The target is an HNH endonuclease family protein from Actinotignum.

Target sequence: MLRRDLAGVTFWSGKSTPPGCVVATGTLRDPYSGTEISFDRARAPEAVTIDHVVALYDAWRAGAQDWDADTRAQFATDPLNLLAVSGAANKEKGHATAAQWLPDNPAFVCEYAARQVAVKRAYGLRVDDDERHALHEVLSDCVR

Starting nanobody, numbered sequentially along the chain: EVQLVESGGGLVQAGGSLRLSCVASGINLRSNLTAWYRQPPGNERDWVATIVSDYTDYADSVKGRFTVSRDNAKNTLYLQMNSLEPEDTATYYCWDFLHDIWGQGTLVTVSS

Folding the sequences together gives this model.
């Protein structure tokens, strides 16, 4: 995810680390806040984190407890549900549904809602009424 | 590779307490969903408790008696079990949701 989502990346060149496997530095245009963040793993490894767009606890309560091993493996690596974001925005989001939290960045809120729907549909996860209404409201404004 | 290792099980009298540990390697427990399950003798594994970030959840049968916690510096999950009952006798497992990895288990026996 960091390689996909960051610009200007550098990598660890350690003896036991294959080239291009561990991102050491880079720049993130944080999709959640809309701000630019300089990432330096050596100085502040938590400034950028990989978020599950549908949060793990939300998925757990919505049906993931009942998944088989193949579904879990697919979910664990699904790039649709994985996103590099600021650590600060990720902490604020926590495990909220779209009814409880949306990104501050207006340029990303439509993609966020679309990912929420796509992941929940693809993995058969339940959506409660408040969440459904919130997603509908967001996505209604995103057409065109 | 991800590995989970439980410890702290043993024989305890009813009303007693135990603390179980689960040491993780290959993953960072801070951002993962992890859980405790237990398998009573001759039965299937039952969910006990879940922890992810600052959120915890418990099965009704253990609510108020068991507490799950995490030490991020030691990458270790804990299960504090108080007011133990004979019905709590089981092999206790920790489990990582994303990797579907189980520990080897630790046996807890509660005698009356």
């Amino acid at each position: 995810m960091l390689r996909r989502d960051l610009a200007g990346v550098t990598f660890w060149s350690g003896k036991s680390t294959p080239p291009g496997c561990v991102v050491a530095t880079g720049t993130l245009r944080d999709p959640y806040s809309g701000t630019e963040i300089s990432f330096d793993r050596a100085r502040a490894p938590e400034a950028v984190t990989i978020d599950h767009v549908v949060a793990l606890y939300d998925a757990w309560r919505a049906g993931a407890q009942d998944w088989d091993a193949d579904t879990r493996a697919q979910f664990a690596t699904d790039p649709l549900n994985l996103l590099a974001v600021s650590g600060a925005a990720n902490k604020e989001k926590g495990h909220a549904t779209a009814a409880q939290w949306l990104p501050d960045n207006p340029a990303f809120v439509c993609e966020y809602a679309a990912r929420q729907v796509a992941v929940k549909r693809a993995y058969g996860l339940r959506v409660d009424d408040d969440e459904r209404h919130a997603l509908h409201e967001v996505l209604s404004d995103c057409v065109r | 590779e991800v590995q989970l290792v439980e410890s702290g099980g043993g024989l305890v009298q009813a009303g007693g307490s135990l603390r179980l540990s689960c040491v993780a390697s290959g993953i960072n427990l801070r951002s993962n969903l992890t859980a405790w399950y237990r398998q009573p003798p001759g039965n299937e594994r039952d969910w006990v408790a879940t922890i992810v970030s600052d959120y915890t959840d418990y099965a009704d049968s253990v609510k108020g008696r068991f507490t799950v916690s995490r030490d991020n510096a030691k990458n270790t999950l804990y299960l504090q079990m108080n007011s133990l009952e004979p019905e709590d006798t089981a092999t206790y497992y920790c489990w990582d949701f994303l990797h579907d990895i189980w520990g080897q288990g630790t046996l807890v026996t509660v005698s009356s």

Every structure and binding effect described here is a computed prediction, and none has been measured.

## Mutant 1: N32A

Would N32A be considered an affinity-maturing change?

Result: No, it is predicted to erode affinity. The binder's N32, in CDR1, only grazes target L56, and with alanine in its place the complex cannot be modelled with confidence. So faint a contact does little to explain the loss. The starting sequence remains the working design.

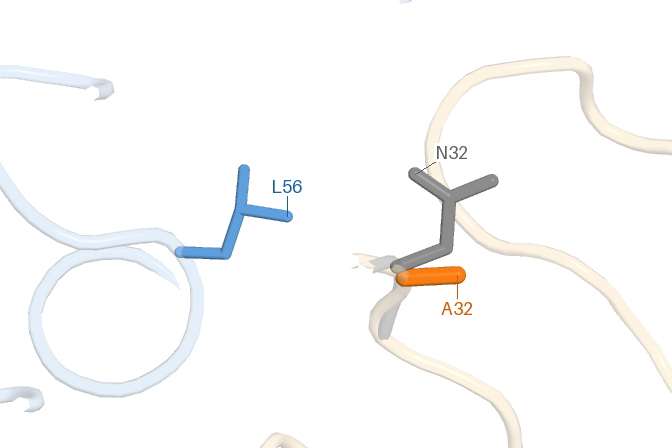
N32A near target L56, with the old side chain in gray, the new one in orange and the target residue in blue. In every panel, a dashed line is a polar contact in that particular model; the discussion ignores those that don't recur across predictions.

## Mutant 2: W95E

Which binds the target more strongly, the W95E mutant or the working design?

Result: The working design, according to the prediction. Its W95, in CDR3, rests against target W60 and R72, whereas the mutant has no reliable placement. Glutamate could in principle pair with the arginine, but it probably cannot replace a broad ring that suits both an aromatic neighbour and a positively charged one. W95 stays.

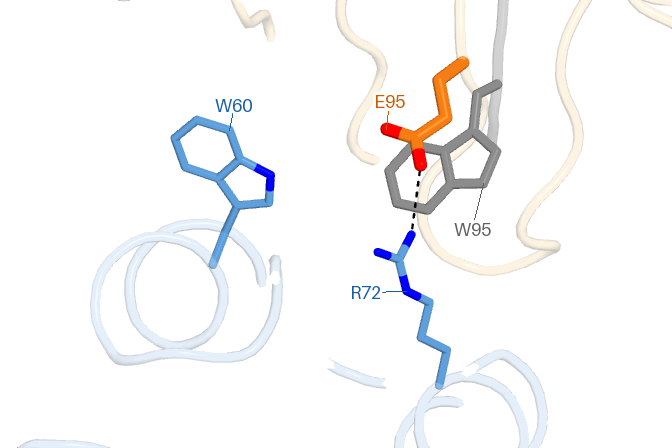
W95E beside target W60 and R72.

## Mutant 3: V52N/Y55L/F97H

Does V52N/Y55L/F97H make a better, worse or equivalent binder?

Result: A worse binder is predicted. In the working design, V52 and Y55 of CDR2 lie against target Y57 and H95, while F97 of CDR3 nestles among target L56, W60, A64, W67 and R72. How the mutant would sit is uncertain. Two nonpolar side chains become polar and an aromatic ring disappears, which plausibly weakens both patches, though no single mutation can be blamed. None is kept.

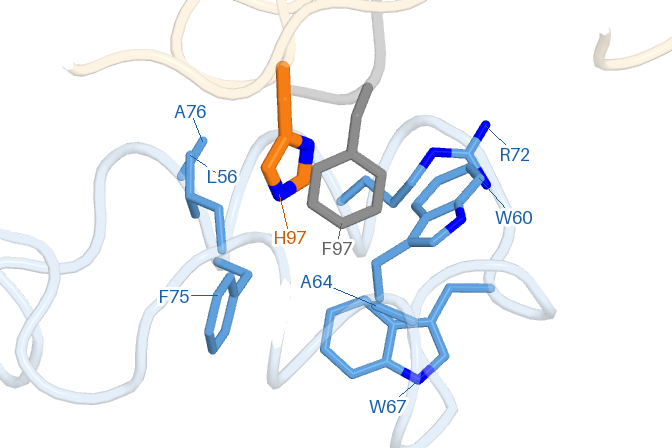
F97H among target L56, W60, A64, W67, R72, F75 and A76.

## Mutant 4: Y55K/F97I/D100G

Is the binder weaker or stronger with Y55K/F97I/D100G?

Result: Weaker, as modelled. The mutations remove the binder's Y55 ring from target Y57 and H95, its F97 ring from the pocket around target W60, and its D100 salt bridge to target R72. No dependable structure emerges to show what replaces them. Losing two aromatic surfaces is a plausible cause, but the three effects cannot be separated. The working design is unchanged.

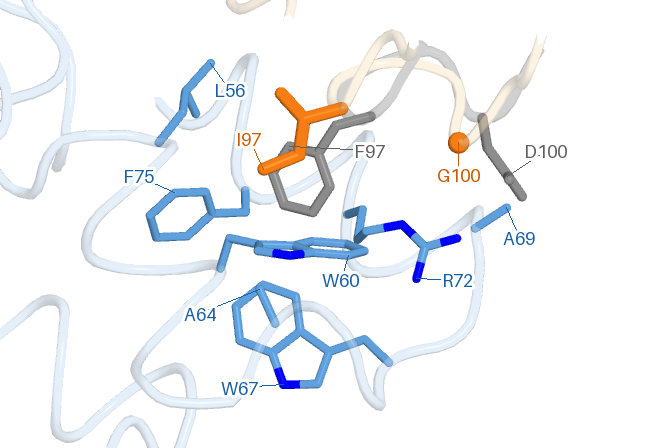
F97I and D100G with target L56, W60, A64, W67, A69, R72 and F75.

## Mutant 5: R30E

Does R30E count as an affinity-maturing change?

Result: Yes, predicted affinity rises by a large margin. The binder's R30, in CDR1, forms a salt bridge with target E46, while the new glutamate makes no lasting contact with the target. The contacts do not account for the gain, although it shows that this salt bridge is dispensable in the model. The R30E mutant becomes the working design.

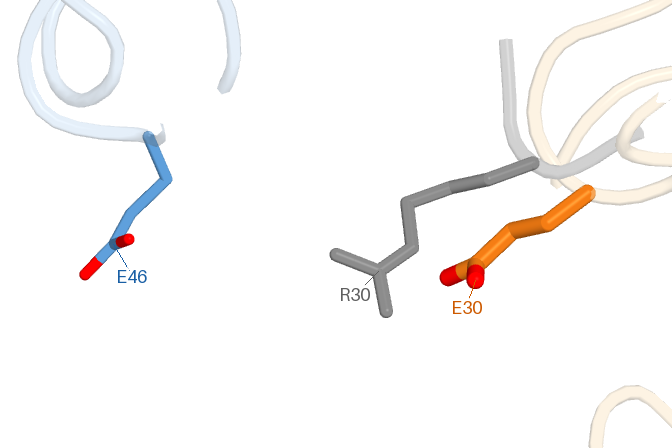
R30E with target E46.

## Mutant 6: N32A/S53D/D54E

Set against the working design, how does N32A/S53D/D54E rank for binding?

Result: The mutant appears stronger in the prediction. In CDR2, the binder's S53 only brushes target H95, a loop residue, whereas D53 packs against it and forms a hydrogen bond. A carboxylate is a good partner for a histidine ring that can donate such a bond. Binder positions 32 and 54 have no consistent target contact before or after.

S53D is therefore the likeliest contributor, but it is not tested alone. All three mutations enter the working design, including N32A, which was unfavorable by itself in the starting sequence.

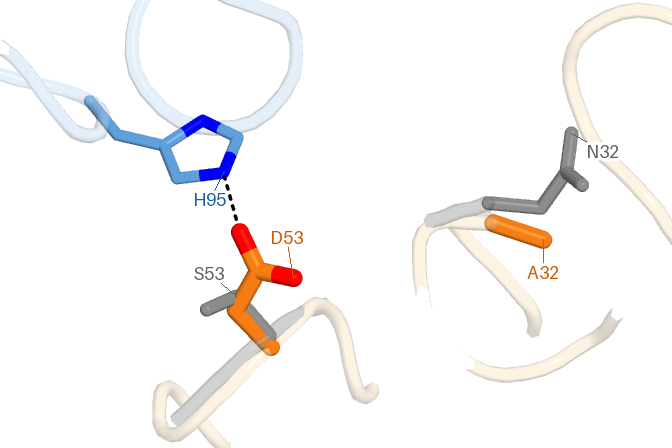
S53D and N32A, shown with target H95.

## Mutant 7: L33K/T50G/Y55F

Is L33K/T50G/Y55F a better binder, a worse one or an equivalent one?

Result: It is predicted to be a much worse binder. In the working design, L33 of CDR1 packs against target L56 and W60, T50 of CDR2 also meets W60, and Y55 lies against target Y57 and H95. The mutant finds no convincing binding position. Lysine brings a charge to a hydrophobic patch, glycine removes a side chain, and phenylalanine drops a hydroxyl. The first two look the most disruptive, though that is only an inference. All three are discarded.

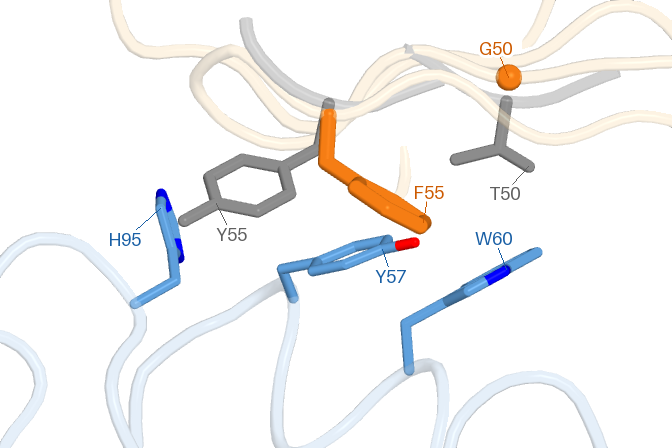
Y55F and T50G with target Y57, W60 and H95, the mutant overlaid on the working design's pose.

## Mutant 8: F97Y

Weaker or stronger: the binder with F97Y?

Result: Far weaker, by prediction. The binder's F97 is now surrounded by target W60, A64, W67, R72 and F75, and adding a single hydroxyl leaves the complex without a trustworthy model. The pocket may lack room for that oxygen, or a partner to satisfy it. Together with the histidine and isoleucine mutants, which carry other changes too, this suggests a preference for a plain, nonpolar aromatic ring. F97 stays.

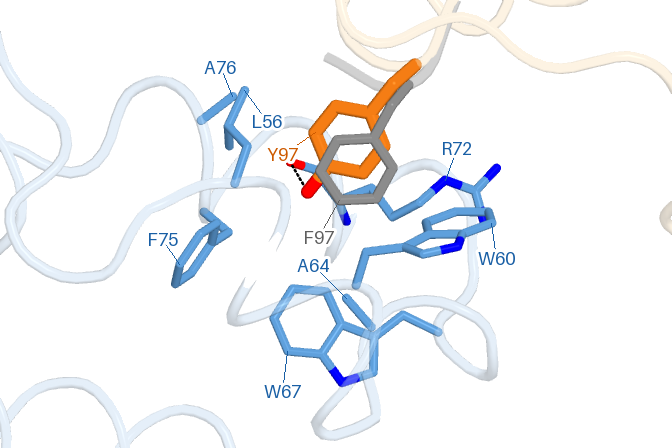
F97Y among target L56, W60, A64, W67, R72, F75 and A76.

## Mutant 9: D57N

Would D57N mature the binder's affinity?

Result: No, computed affinity falls sharply. The binder's D57, in CDR2, makes only glancing contact with target Y57 and W60, yet the asparagine mutant cannot be placed reliably. The swap removes a negative charge while keeping nearly the same shape. Charge may matter here, but the contacts offer no clear explanation. D57 is retained.

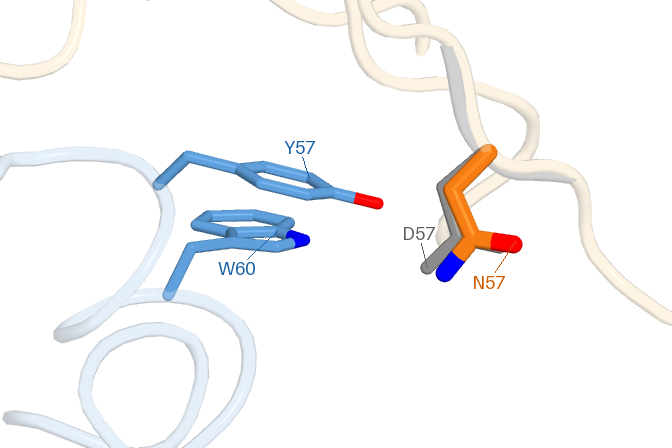
D57N with target Y57 and W60, the mutant overlaid on the working design's pose.

## Mutant 10: S31L

Between S31L and the working design, which binds more strongly?

Result: The working design is expected to bind more strongly. At binder position 31 in CDR1, serine and leucine alike just skim target L56, so the larger side chain gains no real packing. Elsewhere, the hydrogen bond from binder D53 to target H95 disappears. The cost may thus be indirect, perhaps through a small shift of the loops. S31 stays.

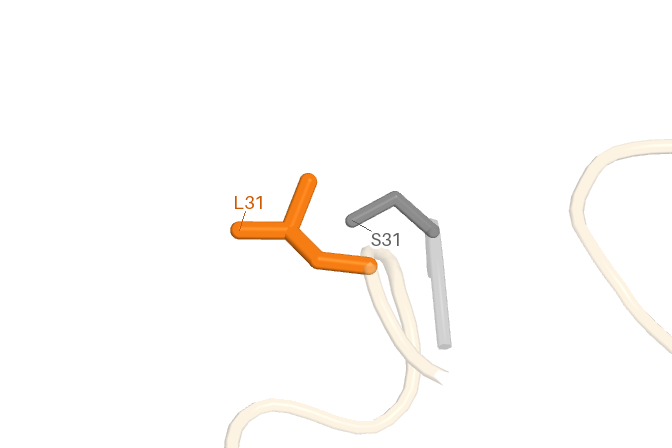
S31L, with no target residue close enough to be drawn.

## Mutant 11: D53Y

How does D53Y compare: better, worse or equivalent?

Result: Much worse, in the prediction. The binder's D53 both packs against target H95 and hydrogen-bonds to it. Tyrosine does neither and manages only a slight touch on target N90. This single mutation supports the idea that a compact hydrogen-bond acceptor suits the histidine better than a bulky ring does. The working design keeps D53.

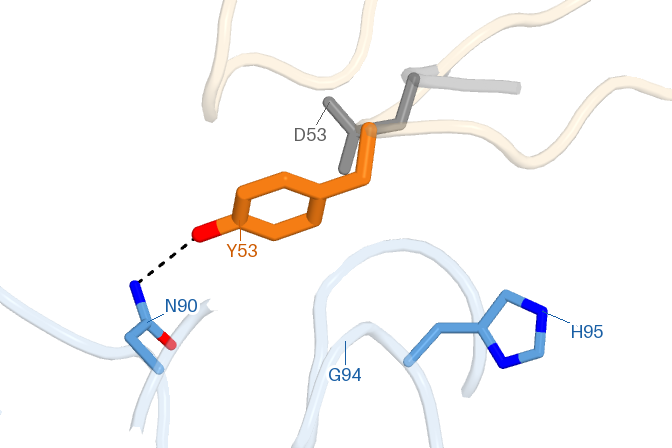
D53Y near target N90, G94 and H95.

## Mutant 12: S31P/D57E/L98M

Does S31P/D57E/L98M leave the binder weaker or stronger?

Result: It is modelled as considerably weaker. The binder's P31 grazes target L56 just as serine does. Its E57 gains a hydrogen bond to target W60, and M98 in CDR3 keeps the leucine's packing on target L56 and A76 while also reaching target H52.

The added contacts do not explain the decline. Proline may strain CDR1, or the longer, more flexible side chains may cost more to hold in place than they return. None of the three is carried forward.

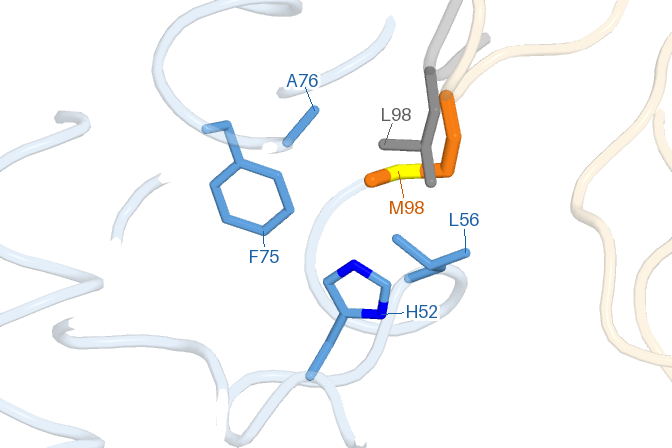
L98M with target H52, L56, F75 and A76.

## Mutant 13: V52I/D53G/Y55I

Is V52I/D53G/Y55I an affinity-maturing combination?

Result: No, it lowers predicted affinity. The binder's V52 packs against target Y57, and I52 extends that contact to target L56 and H95. Binder I55 still meets target Y57 and H95, though without an aromatic ring. Glycine at binder position 53 gives up both the packing and the hydrogen bond with target H95. That loss may outweigh the extra reach of I52, which would agree with D53Y, but the mutations are not separated. The working design stands.

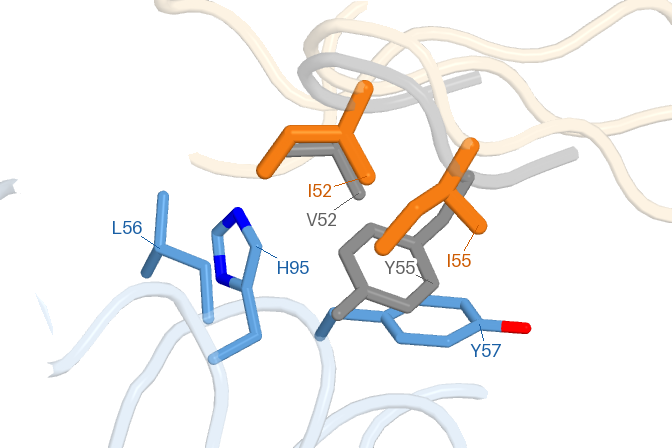
V52I and Y55I against target L56, Y57 and H95.

## Mutant 14: W95D

Which ranks higher for binding, W95D or the working design?

Result: The working design, by a wide predicted margin. Aspartate at binder position 95 forms a salt bridge with target R72, but the tryptophan's packing on that arginine and on target W60 is gone. Binder D100 also picks up a contact with target A69. With glutamate unfavorable here too, the inference is that an acidic side chain cannot make up for the large aromatic surface. W95 stays.

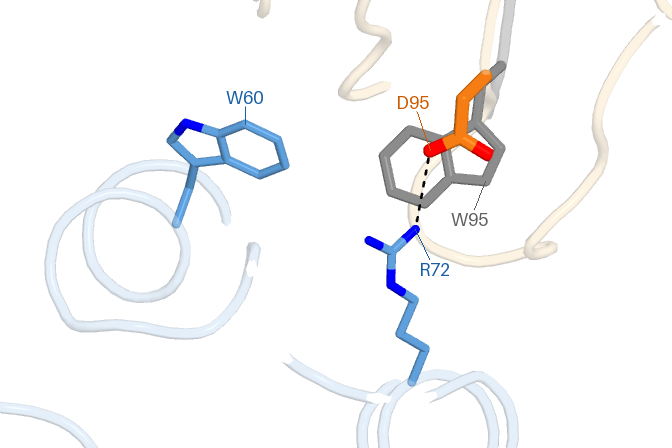
W95D beside target W60 and R72.

## Mutant 15: D100S

Does D100S give a better, worse or equivalent binder?

Result: A better binder is predicted. In CDR3, the salt bridge from binder D100 to target R72 gives way to a hydrogen bond from serine, and the backbone of binder F97 gains its own hydrogen bond to R72. The small, neutral side chain may let the arginine settle closer to the loop while still offering it a polar partner. D100S joins the working design.

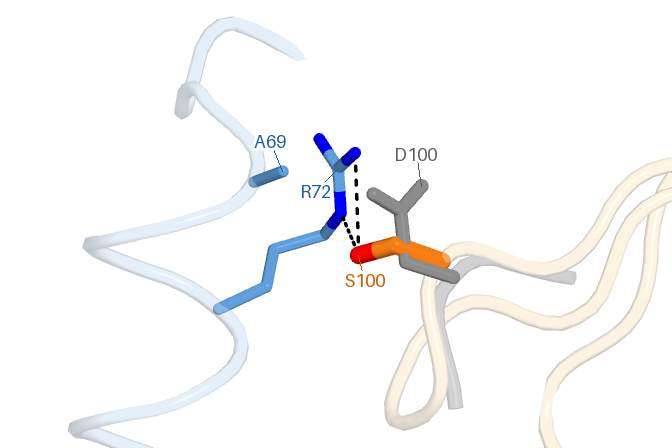
D100S near target A69 and R72.

## What does this target want from a binder?

The best design overall carries R30E/N32A/S53D/D54E/D100S. It is predicted to bind far more strongly than the starting nanobody, and its interface is modelled with confidence.

Final sequence: EVQLVESGGGLVQAGGSLRLSCVASGINLESALTAWYRQPPGNERDWVATIVDEYTDYADSVKGRFTVSRDNAKNTLYLQMNSLEPEDTATYYCWDFLHSIWGQGTLVTVSS

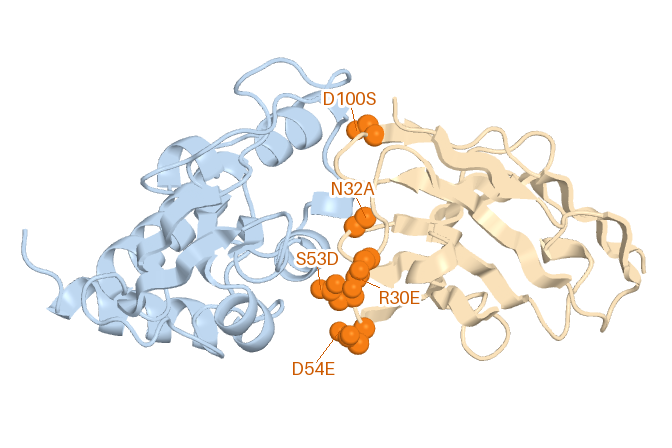
The whole final complex, with the target in pale blue, the binder in pale orange and the side chains that differ from the start as orange spheres.

The predictions favor a hydrophobic, aromatic core against the target's helices. Target W60 is its centre, contacted by binder L33, framework W47, T50, W95 and F97. The clearest preferences are for tryptophan at binder position 95 and phenylalanine at 97. Next to them, binder L98 covers target L56, F75 and A76.

Around that core, the models favor aspartate at binder position 53 to hydrogen-bond with target H95, and serine over aspartate at 100 to meet target R72. Binder V52 and Y55 supply packing on target Y57, although their replacements are tested only in combinations. Glutamate over arginine at binder position 30, and aspartate over asparagine at 57, are strongly preferred for reasons the contacts leave open.

The predictions argue against acidic residues at binder position 95, an added hydroxyl at 97, tyrosine at 53 and leucine at 31. They also caution against choosing mutations for salt bridges or extra contacts alone, since two of the favored mutations give up a salt bridge and several unfavored mutants gain new contacts.